How does a binder cover a greasy patch that has charged groups set in and around it? This site on a DUF6888 domain-containing protein from Nostocaceae poses that problem. Leucines, valines and isoleucines from helix, strands and loops offer nonpolar surface, while neighboring aspartates and lysines need either water or a polar partner.

The target sequence: MMYFIPVHTALVFMYPHPNIPTQEQALKFFLVCVDLSNLLLTIELVRLDARTNQIYILASKDIEILIYPNGYVRIL

The starting binder, a nanobody: QLQLVESGGGLVQAGGSMRLSCAASGSIDAAYMGWHRQAPGKQRELVAAIVYDKIIYDDSVKGRFTISRDNTKNTVYLQMNSLKVEDTAVYYCARKEGILLSETYWGQGTQVTVSS

A model of the two together, with the target as the first chain:
């Protein structure tokens, strides 16, 4: 006698959770943008790195800024 | 109240040299000390800056212009060599003590005119 048993399905998340900046990162990003704007510097690229959860900013072709998940701001 | 006074501008023939000075009323040990310029009908743009320990240049001036500072005189310099007509602008000094939560100070500017 054959019967069909419900088989548990290994649920694989189709999407990783999107990286969301921390509240500290979002605040620091705004303040950095205000600083760059007050200096009339051009923001050329902004990215949230999915691997590290760091915000990367390229300004005026040569200024590289990292914002860590705890809100620490580093200029490379 | 911190003040920035630019000087050293004037008329110069193409191919010539000129040095601009930015005298500050206080310490220039700051997160940002920079030179910007504004040509007629254009937006003010970065020329060269000292950002903490890093010196940056706009591509149009690399190899021709040199930014430096003398902390004992509270003065930032822009040495401009091999000047071109397209370098004609009002040159402004800018200062920001810290990256965050600090004011940006601008000088009143000095005119540089390069004739062919």
């Amino acid at each position: 006698m054959m019967y069909f048993i419900p088989v548990h399905t290994a649920l694989v998340f189709m999407y990783p959770h999107p990286n969301i900046p921390t509240q500290e990162q979002a605040l620091k990003f705004f303040l950095v943008c205000v600083d760059l704007s007050n200096l009339l510097l051009t923001i050329e690229l902004v990215r949230l790195d999915a691997r590290t959860n760091q915000i990367y900013i390229l300004a005026s072709k040569d200024i590289e800024i990292l914002i860590y998940p705890n809100g620490y701001v580093r200029i490379l | 109240q911190l003040q920035l006074v630019e000087s050293g501008g004037g008329l110069v023939q193409a191919g010539g040299s000129m040095r601009l000075s930015c005298a500050a009323s206080g310490s220039i040990d700051a997160a940002y000390m920079g030179w910007h310029r504004q040509a007629p009908g254009k937006q003010r743009e970065l020329v060269a800056a000292i950002v903490y320990d890093k010196i940056i240049y706009d591509d149009s001036v690399k190899g021709r212009f040199t930014i430096s500072r003398d902390n004992t005189k509270n003065t930032v310099y822009l040495q401009m060599n091999s000047l071109k007509v397209e370098d004609t602008a009002v040159y402004y000094c800018a200062r920001k003590e810290g990256i965050l939560l600090s004011e940006t100070y601008w000088g009143q500017g000095t005119q540089v005119t390069v004739s062919s």

Residues are numbered sequentially along each chain, without an antibody numbering scheme. All structures here are computed, so read every effect on binding as a prediction rather than a measurement. Each mutant is built on the best design so far, called the template.

## Positions 32, 56 and 99

What happens with aspartate in place of the binder's Tyr32 (CDR1), methionine in place of Ile56 (CDR2) and arginine in place of Ile99 (CDR3)? The result is a large predicted loss, and the template stays. The original residues touch target Leu39 and Leu41, Asp62 and Ile63, and Ile75, respectively, whereas the mutant cannot be placed reliably. Charges facing nonpolar surface are a plausible cause, but no single change can be blamed.

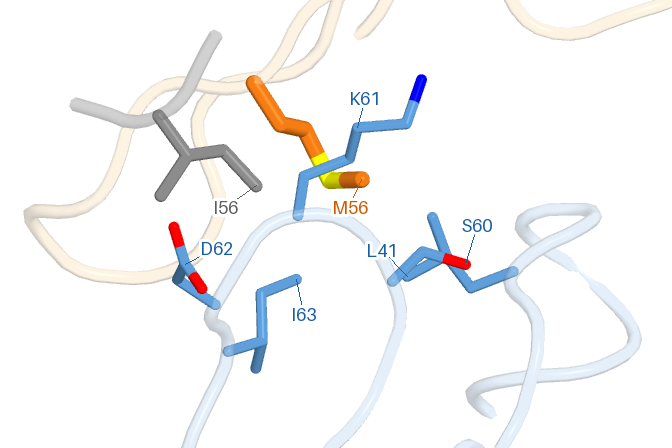
Methionine (orange, new) in place of Ile56 (gray, old), with target Leu41, Asp62 and Ile63 among the residues in blue. Each close-up shows one of several predicted models, with close polar atoms joined by dashes; some don't hold up in repeat predictions, and the text doesn't count them.

## Phenylalanine at 99

How does phenylalanine in place of Ile99 fare? It ranks far better and becomes the template. Isoleucine rests against target Ile75, and phenylalanine keeps that contact while also reaching Asp35. The broad ring probably fills more of the space between the target's strand and helix.

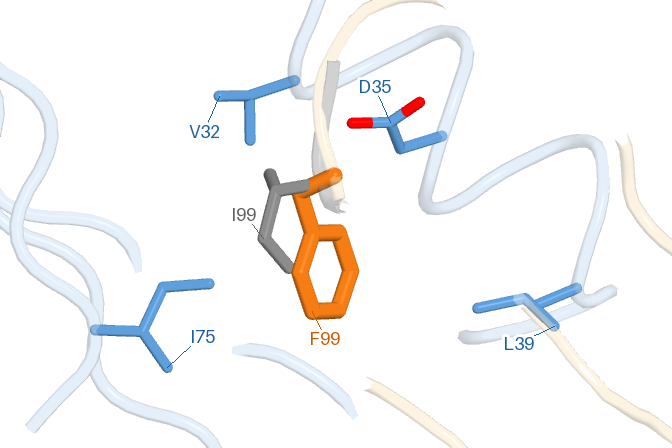
Phenylalanine in place of Ile99, with target Val32, Asp35, Leu39 and Ile75.

## Positions 28, 52 and 99

What about threonine in place of Ile28 (CDR1), asparagine in place of Tyr52 (CDR2) and leucine in place of Phe99? This mutant scores below the template and is dropped. Neither residue at binder position 28 has a lasting contact. Asn52 only grazes target Ile75, against which tyrosine packs, and Leu99 keeps Ile75 but loses Asp35. Although binder Val51 picks up Ile75, thinner packing at 52 and 99 may explain the loss.

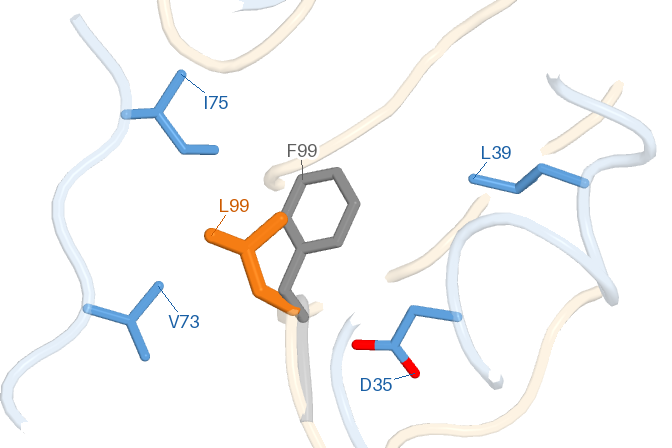
Leucine in place of Phe99, with target Asp35, Leu39, Val73 and Ile75.

## Glycine at 100

What does glycine in place of Leu100 do in CDR3? It comes out ahead in the prediction and is carried forward. Leucine's packing against target Leu31, Val32 and Val73 disappears, but the backbone keeps its hydrogen bond to Asp35 and adds one to Lys28.

Binder Phe99 now reaches target Leu36, and framework His36 meets Leu39 and Leu40, while binder Leu46, Ile56 and Thr104 lose Leu41, Asp62 and Asn38, respectively. Small, flexible glycine may let the loop settle differently, outweighing the lost packing.

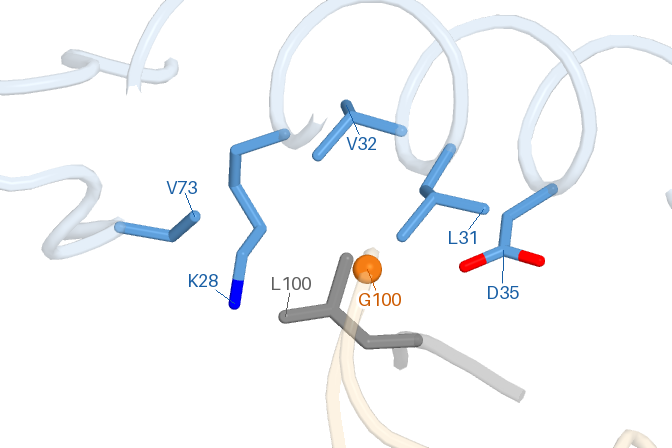
Glycine in place of Leu100, with target Lys28, Leu31, Val32, Asp35 and Val73.

## Isoleucine at 52

How does isoleucine in place of Tyr52 compare? It brings a predicted gain and joins the template. Both side chains lie against target Ile75, so the contacts do not explain the difference. A compact aliphatic group may simply fit there more closely.

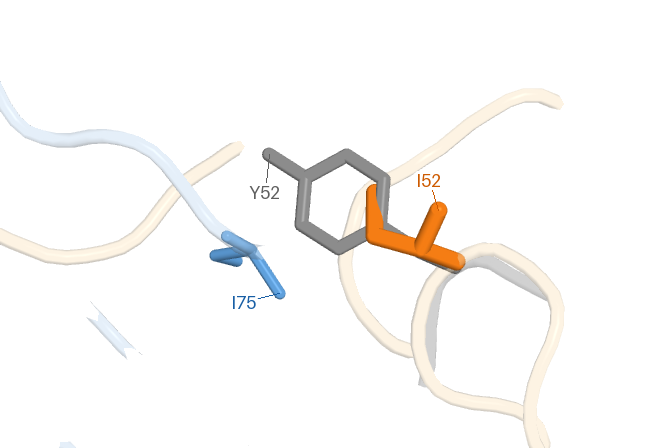
Isoleucine in place of Tyr52, with target Ile75.

## Positions 98, 101 and 104

What follows when CDR3 takes lysine in place of Gly98, glutamate in place of Leu101 and isoleucine in place of Thr104? The mutant scores above the template, and all three changes are kept. Glu101 turns a packing contact with target Lys28 into a salt bridge. Ile104 sits against target Asn38 and Leu39, where threonine only brushes Leu39. Position 98 skims Asp35 before and after. Charge pairing and added nonpolar contact could both help, but their shares cannot be separated.

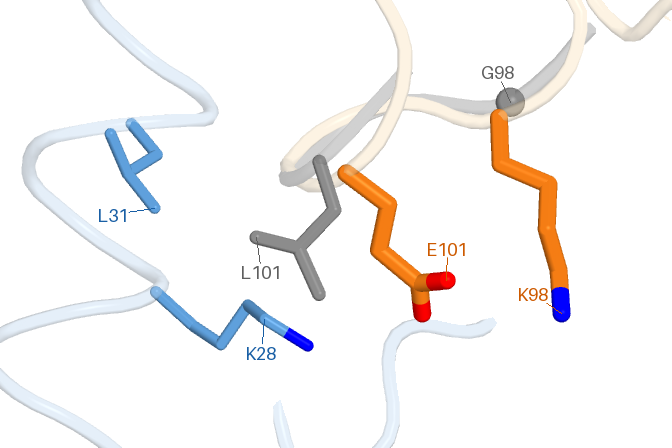
Glutamate in place of Leu101 and lysine in place of Gly98, with target Lys28 and Leu31.

## Positions 52, 99 and 100

What comes of tyrosine in place of Ile52, leucine in place of Phe99 and leucine in place of Gly100? Together they rank far worse, so the template stands. Phe99 by now contacts target Asp35, Leu36, Leu39, Leu41 and Ile75, while Leu99 merely grazes Asp35 and Ile75. Tyr52 still meets Ile75 and Leu100 regains its nonpolar partners, but binder Glu101 loses its salt bridge. New hydrogen bonds from binder His36 and Lys54 to the target backbone apparently cannot compensate.

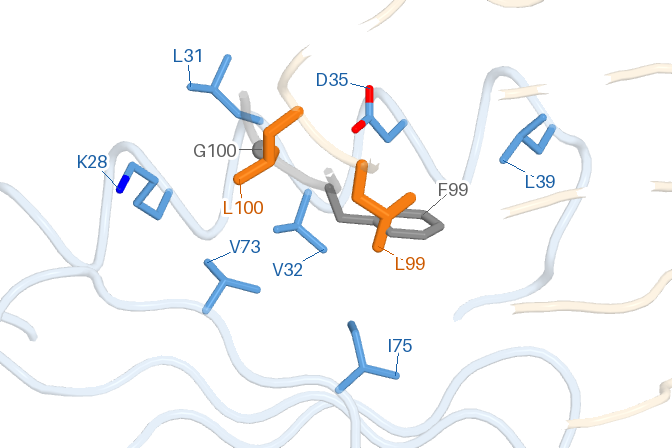
Leucines in place of Phe99 and Gly100, with target residues including Lys28, Val32, Asp35 and Ile75.

## Isoleucine at 51

Does isoleucine in place of Val51, in CDR2, matter? It ranks about level with the template and is not adopted. The longer side chain keeps target Ile63 and adds Leu41 and Ile75, while binder Lys54 takes over from Ile56 against Ile63. Touching more residues need not improve predicted binding.

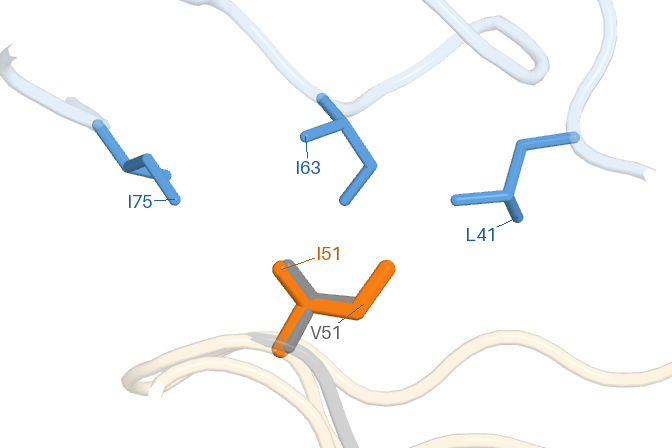
Isoleucine in place of Val51, with target Leu41, Ile63 and Ile75.

## Leucine at 100

What does leucine in place of Gly100 do alone? It comes out behind in the prediction, and glycine stays. Leucine covers target Leu31, Val32 and Val73 and retains the backbone bond to Asp35, and binder Leu46 regains Leu41. However, Phe99 loses target Leu36 and Glu101 loses its bridge to Lys28. A side chain here seems to cost its neighbors their contacts.

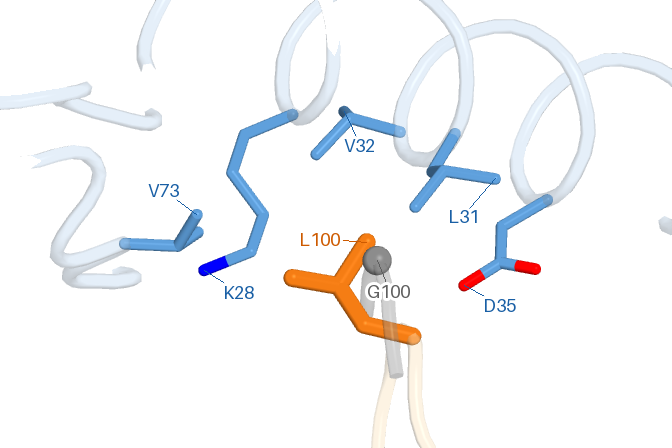
Leucine in place of Gly100, with target Lys28, Leu31, Val32, Asp35 and Val73.

## Positions 56, 96 and 100

How does the binder respond to methionine in place of Ile56, glutamate in place of Lys96 (CDR3) and asparagine in place of Gly100? The predicted loss is large, and none is kept. Met56 extends from target Ile63 to Leu41 and Ser60. Glu96 sets a negative charge beside target Asp35, where lysine forms a salt bridge. Asn100 touches Lys28 but lacks the backbone bond to Asp35, and the Glu101 bridge also goes. Repulsion and a disturbed loop probably both contribute.

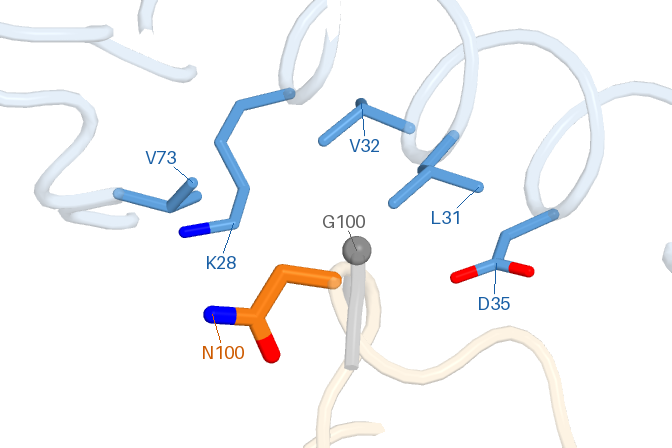
Asparagine in place of Gly100, with target Lys28, Leu31, Val32, Asp35 and Val73.

## Serine at 30

What is the effect of serine in place of Ala30, in CDR1? The prediction hardly moves, and the template is unchanged. Binder Lys96 gains contact with target Leu39, but neither alanine nor serine engages the target steadily, so the added hydroxyl presumably finds no partner there.

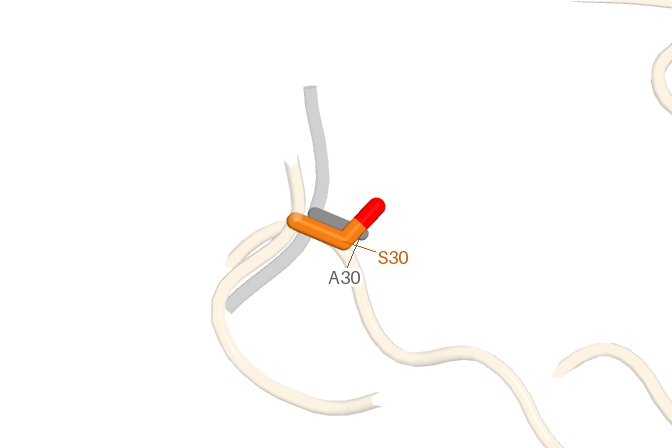
Serine in place of Ala30, with no target residue near enough to draw.

## Threonine at 28

Where does threonine in place of binder Ile28 rank by itself? It is about even with the template, which keeps isoleucine. Neither residue holds a contact with the target. This suggests that the earlier loss involving Thr28 comes from the changes at 52 or 99, although the template differs.

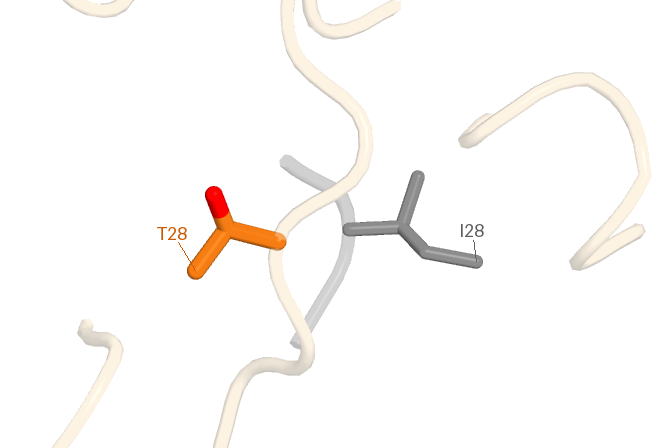
Threonine in place of Ile28, with no target residue in drawing range.

## Histidine at 99

What happens with histidine in place of Phe99? The mutant scores far below the template and is set aside. Histidine retains target Asp35 but loses Leu36, Leu39, Leu41 and Ile75. An aromatic ring alone seems insufficient, as this smaller, more polar one is a poor match for aliphatic side chains.

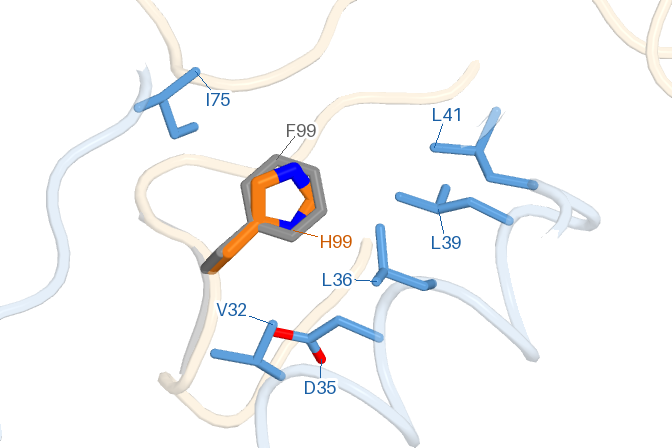
Histidine in place of Phe99, with target Val32, Asp35, Leu36, Leu39, Leu41 and Ile75.

## Glutamine at 100

How does glutamine in place of Gly100 fare? It ranks far worse, leaving glycine in the template. Like leucine, it keeps the backbone bond and meets target Leu31, Val32 and Val73, while Phe99 loses Leu36 and Glu101 loses its salt bridge. The steeper drop may reflect the added cost of holding a polar amide against nonpolar surface.

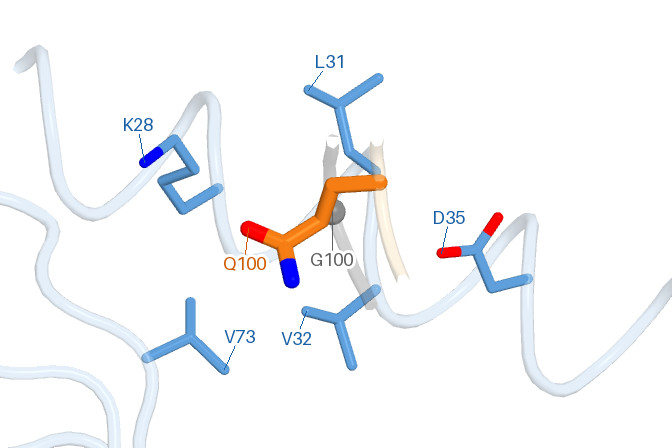
Glutamine in place of Gly100, with target Lys28, Leu31, Val32, Asp35 and Val73.

## Proline at 97

What does proline in place of Glu97 do to CDR3? It gives no clear predicted gain or loss and is not carried forward. Neither residue has a stable target contact, though neighboring Lys96 picks up target Leu39. The loop appears to tolerate both the stiffer backbone and the missing charge.

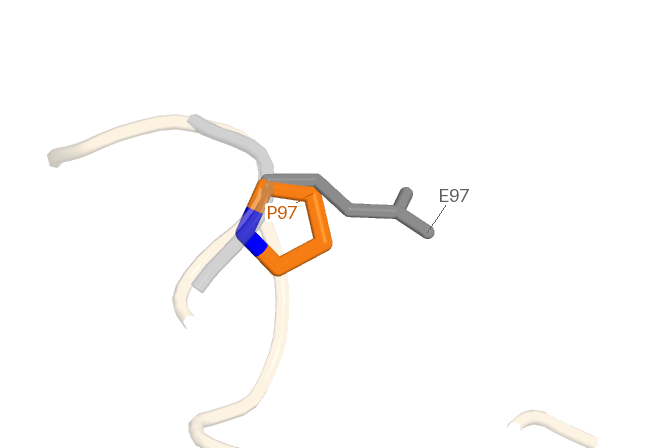
Proline in place of Glu97, with no target residue close enough to show.

## Glycine at 31

What results from glycine in place of binder Ala31, in CDR1? The mutant roughly ties with the template, so alanine stays. Its glancing contact with target Ile75 vanishes in the mutant, while binder Lys96 gains Leu39. That methyl group probably contributes little.

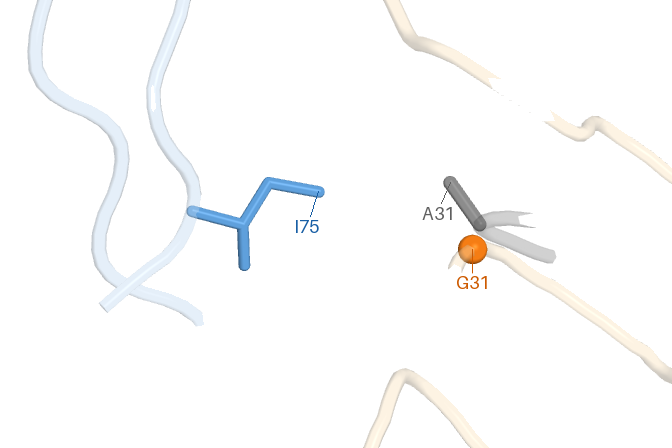
Glycine in place of Ala31, with target Ile75.

## What the predictions favor

The best design carries Ile52, Lys98, Phe99, Gly100, Glu101 and Ile104. It ranks far better than the start, and its interface is predicted with confidence.

Its sequence: QLQLVESGGGLVQAGGSMRLSCAASGSIDAAYMGWHRQAPGKQRELVAAIVIDKIIYDDSVKGRFTISRDNTKNTVYLQMNSLKVEDTAVYYCARKEKFGESEIYWGQGTQVTVSS

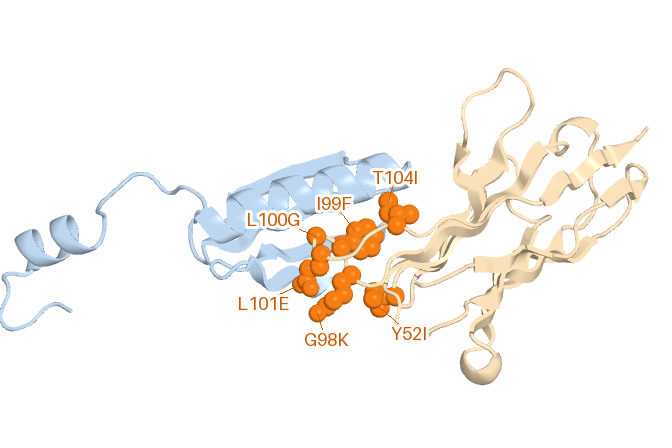
The final complex, with the target pale blue, the binder pale orange and side chains that differ from the start as orange spheres.

The predictions favor a large nonpolar ring at binder position 99, spanning target Leu36, Leu39, Leu41 and Ile75, with glycine beside it at 100 and isoleucine at 52 against Ile75. Binder Tyr32, His36, Arg44 and Ile104 cover the target stretch from Asn38 to Leu41, while Val51 and Ile56 meet Ile63 and Lys54 bonds to the backbone of Asp62, though their individual worth is not established.

The favored design also gives the helix's charges partners: target Asp35 pairs with Lys96 and the Gly100 backbone, and target Lys28 with Glu101. The single changes at binder positions 28, 30, 31, 51 and 97 make little predicted difference.

The predictions argue against a smaller or more polar residue at 99 and against bulk at 100, even when it adds contacts. On the weaker evidence of combined changes, they also disfavor an acid at 96 and new charges facing the nonpolar patch.